A binder for this site on peptidoglycan lytic exotransglycosylase from Enterobacteriaceae has to cover a largely helical patch of aliphatic and aromatic side chains while accommodating the charged and polar groups among them. The structures and binding effects described here are computed, so treat them as plausible estimates rather than measurements.

Target sequence: MKLRWFAFLIVLLAGCSSKHDYTNPPWNAKVPVQRAMQWMPISQKAGAAWGVDPQLITAIIAIESGGNPNAVSKSNAIGLMQLKASTSGRDVYRRMGWSGEPTTSELKNPERNISMGAAYLNILETGPLAGIEDPKVLQYALVVSYANGAGALLRTFSSDRKRRSAKSTIWMLTSSSIT

Starting minibinder, 94 residues: SEKEKRKQVKLAMKELGMQVVEILKRKRRNGGKSTDDDDAKYNELHEIIQVALVVYKDPLDVEVLKELEEELVEKHPEEAEELEEFFENVFAAA

Modelled complex:
Amino acid sequence: MKLRWFAFLIVLLAGCSSKHDYTNPPWNAKVPVQRAMQWMPISQKAGAAWGVDPQLITAIIAIESGGNPNAVSKSNAIGLMQLKASTSGRDVYRRMGWSGEPTTSELKNPERNISMGAAYLNILETGPLAGIEDPKVLQYALVVSYANGAGALLRTFSSDRKRRSAKSTIWMLTSSSIT
Amino acid sequence: SEKEKRKQVKLAMKELGMQVVEILKRKRRNGGKSTDDDDAKYNELHEIIQVALVVYKDPLDVEVLKELEEELVEKHPEEAEELEEFFENVFAAA
Repeated sequence: MKLRWFAFLIVLLAGCSSKHDYTNPPWNAKVPVQRAMQWMPISQKAGAAWGVDPQLITAIIAIESGGNPNAVSKSNAIGLMQLKASTSGRDVYRRMGWSGEPTTSELKNPERNISMGAAYLNILETGPLAGIEDPKVLQYALVVSYANGAGALLRTFSSDRKRRSAKSTIWMLTSSSIT
Repeated sequence: SEKEKRKQVKLAMKELGMQVVEILKRKRRNGGKSTDDDDAKYNELHEIIQVALVVYKDPLDVEVLKELEEELVEKHPEEAEELEEFFENVFAAA
């Protein structure tokens, strides 16, 4: 129980009844999904190579970059699937038996970025998320882990083989929440 | 079974829903003001759910999310109006 302690830390937030800083006109997923679909031939090739559903790759492209191969975040996540050279990129390089990390130029290349992002999804699926049997549950767990940053808990869970079942993984995700 | 799959999808989405709840609680405690990080996270959670609904096009996902909304609103009455708005905006784009 990390609430357990530590918790859930109370971070001070604006608590007024005004509800509009969050309620800006809603982001319309159809546009970035359409842009992400333009990369489908590359996503299909990468998905076949790594055993990853190309619709999942499309979803992540839409969320992470809106389909922009030149996207760079403040934390130096780069390209269509927002890979970080020193973390997810290095993990993929290690999986390939290589030292070092990808360059920014490599990560801005659409084919290289999507190939490495699919490889990283496979790393998540076969490591921290191993044991999730239902394909739909697995796809949601992958999106959450990739985009939302819950992957640290999921990776910790993968080191305990007794907890690799889909029920154990889902329980861990829900127990990090508040009920 | 189909019931078990629905339960597991709901549990996966519940993590995202609880992050929304915590952001809204922090906003309420801080006089209605939110941090830039919480604004970005709120928008990210909205985007993740919307993209999943648009890409996968499974009507059962909408049913699961409505069940989740009802549960969260019941358990967090002080955040209920803003929770309902979050989910309404998600559903409007799907």

Each trial makes one replacement in the parent, meaning the best design so far, and is compared with it.

E44K, in binder helix 2, is expected to enhance affinity. The glutamate only grazes the target's Ala147 and Asn148. With a shift in pose, lysine lies against target Ile63 and Ala147, hydrogen-bonds to the Ala147 backbone and forms a salt bridge with Glu64. A positive charge probably suits this acidic neighbor better than a negative one. The replacement is kept.

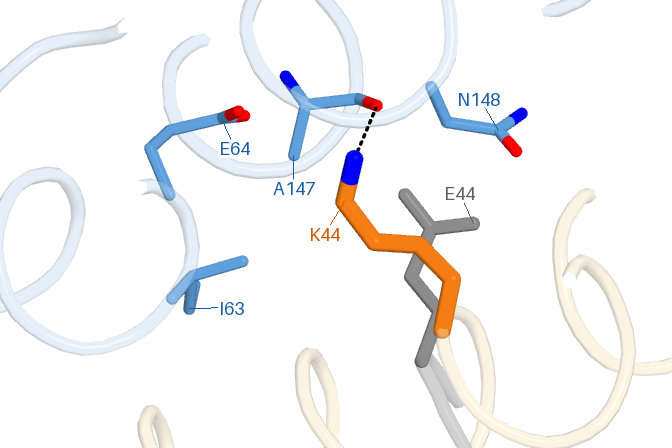
E44K beside target Ile63, Glu64, Ala147 and Asn148, with the old side chain gray, the new one orange and target residues blue. In every panel, a dashed line is a polar contact in that particular model; the text follows the consensus of the predictions, so the two can differ.

Q50W, also in helix 2, makes predicted binding far weaker. Both side chains touch target Trp27 and Ala29, but tryptophan gives up the hydrogen bond to the Trp27 backbone. Binder Lys44, Val51 and Val54 lose contacts too, suggesting that the bulky ring disturbs how the helix sits. Gln50 stays.

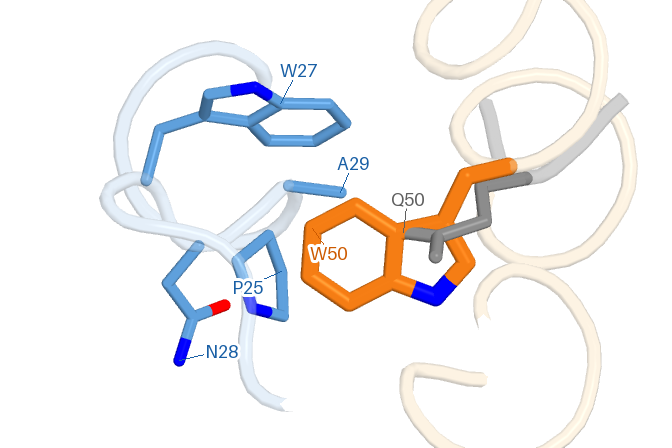
Q50W with target Pro25, Trp27, Asn28 and Ala29.

With K7R in helix 1, the design is predicted to bind more tightly and becomes the parent. Lysine has no steady partner, whereas arginine forms a salt bridge with target Asp160 and rests against Arg164, which now also pairs with binder Glu4. These attractions apparently outweigh the repulsion between the arginines.

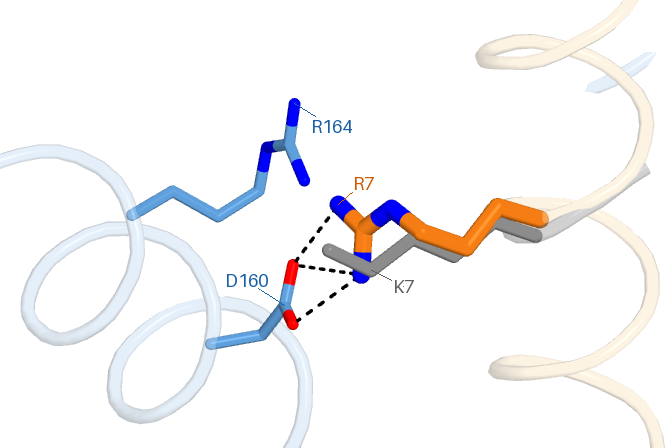
K7R with target Asp160 and Arg164.

D61N, in helix 3, is predicted to be harmful and is dropped. Asparagine still touches and hydrogen-bonds to target Tyr140, but the salt bridge with Lys136 disappears. The pose shifts, and binder Lys5 and Val9 also lose touch with that lysine, so the cost may lie in the wider rearrangement.

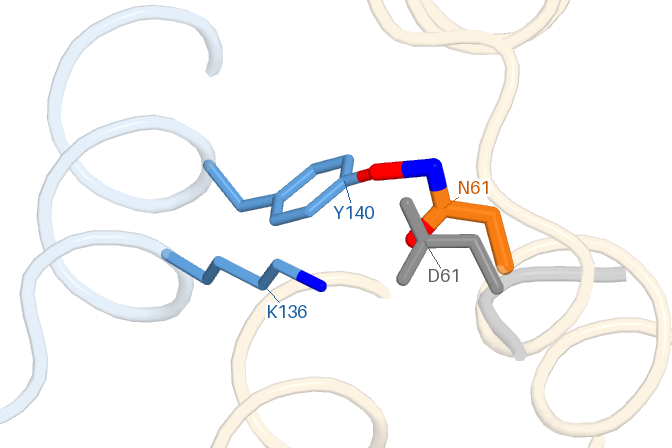
D61N with target Lys136 and Tyr140.

V51L, in helix 2, is expected to reduce affinity greatly. Valine nestles among target Trp27, Val33, Ala59, Ala62 and Ile63. Leucine loses Trp27, the binder moves, and more distant contacts with target Tyr22, Lys136 and Val137 go as well. The pocket seems too snug for a longer side chain, and Val51 remains.

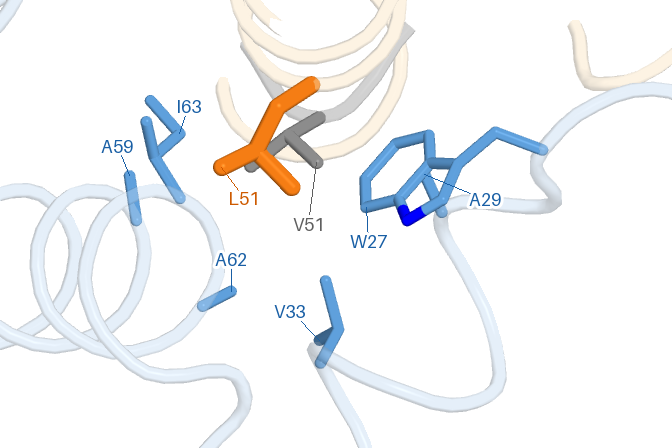
V51L among target Trp27, Ala29, Val33, Ala59, Ala62 and Ile63.

L24V, in helix 1, leaves predicted binding about the same. The shorter side chain no longer holds leucine's contact with target Tyr22, which suggests that this contact contributes little. The parent is unchanged.

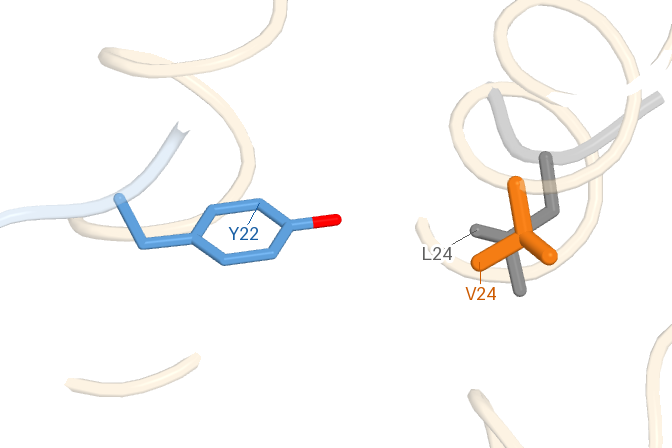
L24V with target Tyr22.

E15Q, in helix 1, is predicted to be harmless but brings no gain, so it is not kept. Glutamine still touches target Ala152, Leu153 and Thr156, without glutamate's hydrogen bond to Thr156, and binder Tyr42 leaves target Tyr22. Neither the charge nor that bond appears essential.

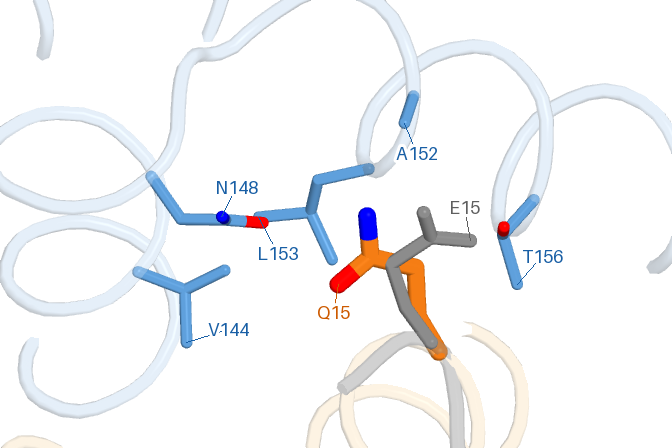
E15Q near target Ala152, Leu153 and Thr156.

D36E, in helix 2, has essentially no effect on expected affinity and is set aside. Neither acid makes steady contact with the target, and the lost contact between binder Lys5 and target Lys136 carries no evident cost.

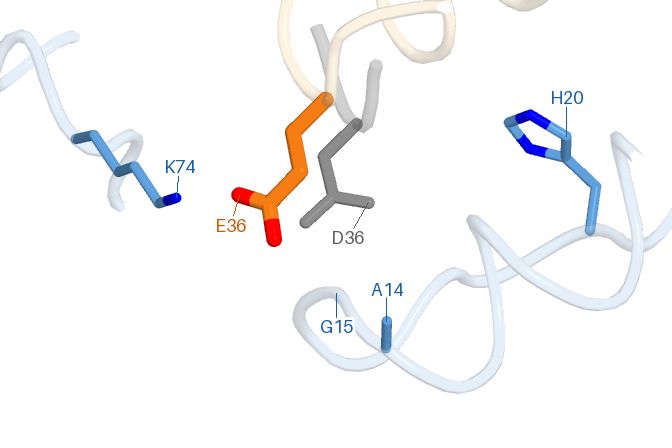
D36E with target Ala14, Gly15, His20 and Lys74.

With Q19T in helix 1, the design is predicted to bind more weakly, so Gln19 stays. Either residue merely brushes target Asn148, so the local contacts do not explain the result. The effect may be indirect: the pose shifts, binder Lys5 leaves target Lys136, and binder Gln50 loses its hydrogen bond to the target's Ala29 backbone.

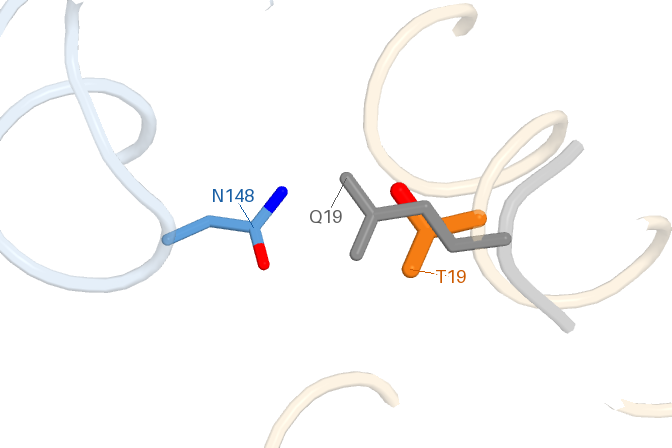
Q19T with target Asn148.

K5Q, in helix 1, is predicted to be helpful and is carried forward. Glutamine keeps lysine's contacts with target Asp134 and Lys136 and adds a hydrogen bond to Asp134. A neutral amide plausibly engages the acid without repelling the lysine beside it. Binder Gln50 also regains a hydrogen bond to the target's Trp27 backbone, absent since K7R.

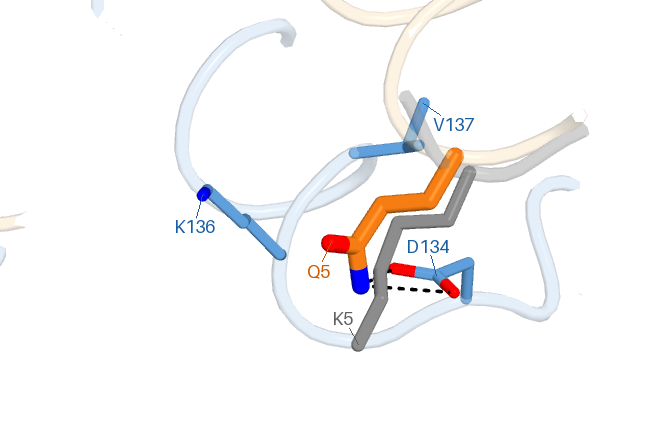
K5Q with target Asp134, Lys136 and Val137.

I48K, in helix 2, is expected to reduce affinity. Isoleucine sits against target Ile63 and Ala147. Lysine keeps Ile63, reaches Val143 and hydrogen-bonds to the backbones of target Val143, Val144 and Tyr146. Some contacts appear elsewhere, but binder Lys44 loses its hold on target Ala147, and binder Leu16 leaves Asn148. The new bonds probably cannot repay the cost of placing a charge in nonpolar surroundings. Ile48 is retained.

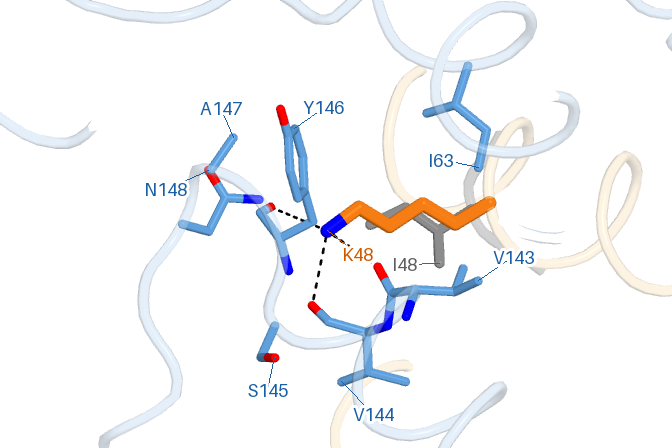
I48K with target Ile63 and the stretch from Val143 to Asn148.

After E15S, in helix 1, predicted binding is stronger, and this variant becomes the parent. Serine simply touches target Thr156, giving up glutamate's hydrogen bond there and its contacts with Ala152 and Leu153. Binder Lys14 now reaches Thr156, while Gln50 again loses its bond to target Trp27. Since neutral glutamine makes no difference here, small size is a likelier explanation than charge removal alone.

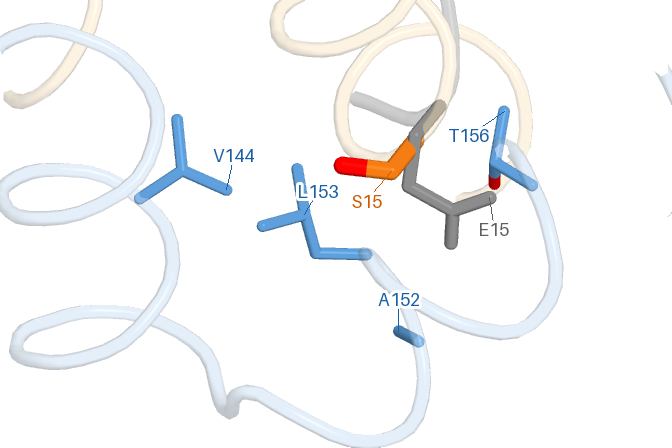
E15S with target Val144, Ala152, Leu153 and Thr156.

V9I, in helix 1, is predicted to bind about as tightly as the parent and is not adopted. Isoleucine meets target Lys136, Val137 and Tyr140 just as valine does, so the extra carbon seems merely tolerated.

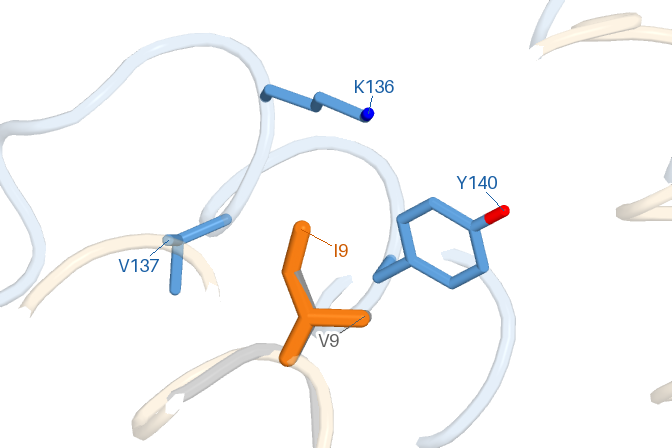
V9I with target Lys136, Val137 and Tyr140.

V9Q makes predicted binding weaker. Glutamine keeps target Lys136 and Val137 but loses Tyr140, while binder Gln5 and Ser15 part from target Lys136 and Thr156, respectively. Taken with V9I, this suggests a preference for a nonpolar side chain beside the aromatic ring. Val9 stays.

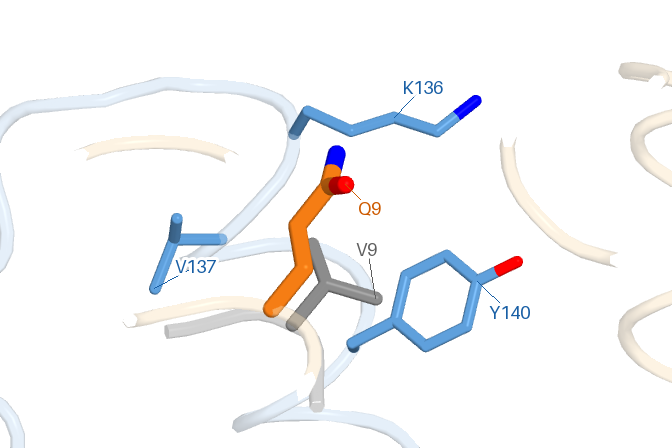
V9Q with target Lys136, Val137 and Tyr140.

D61L, in helix 3, is expected to enhance affinity and is kept. Leucine rests on target Tyr140, without aspartate's hydrogen bond to it or the salt bridge with Lys136. Binder Val9 also leaves Lys136, but binder Ser34 and Asp39 reach target Tyr22, and the backbone of binder Val55 hydrogen-bonds to target Gln55. Asparagine and leucine both remove the salt bridge, with opposite outcomes, so that loss alone cannot decide the result. Leucine may compensate by giving the tyrosine ring a nonpolar partner.

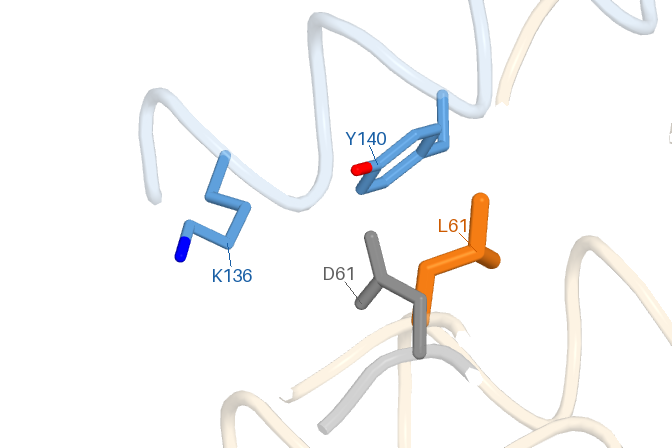
D61L with target Lys136 and Tyr140.

The best design overall carries K5Q, K7R, E15S, E44K and D61L. It is predicted to bind far more tightly than the start, and its interface is modelled with confidence.

Final sequence: SEKEQRRQVKLAMKSLGMQVVEILKRKRRNGGKSTDDDDAKYNKLHEIIQVALVVYKDPLLVEVLKELEEELVEKHPEEAEELEEFFENVFAAA

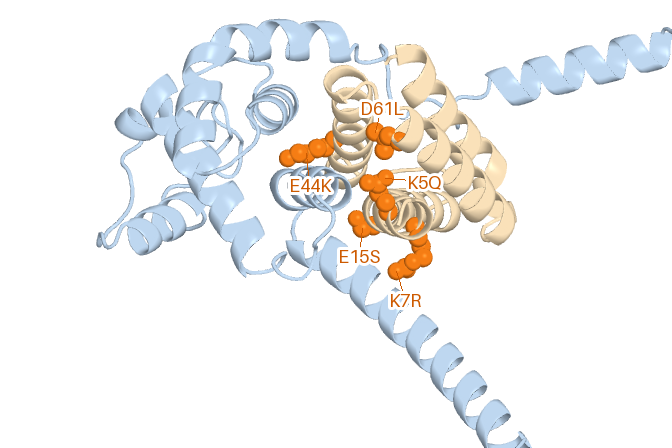
The whole final complex, with the target pale blue, the binder pale orange and side chains that differ from the start as orange spheres.

The predictions favor a closely fitted nonpolar center on binder helix 2, with Val51 in the pocket around target Trp27, Val33 and Ile63, and Ile48 against target Ile63 and Ala147. Alongside, they favor lysine at binder position 44, facing target Glu64, and glutamine over tryptophan at 50. Target Tyr140 appears best served by aliphatic partners: valine or isoleucine at binder position 9 and leucine at 61.

Along helix 1, the preferred residues are glutamine at 5 for target Asp134, arginine at 7 for target Asp160, a small serine at 15 beside target Thr156, and glutamine over threonine at 19. Binder positions 24 and 36 tolerate the conservative replacements tried. The predictions argue most strongly against extra bulk at 50 and 51, and also against lysine at 48 or a polar amide at 9 or 61.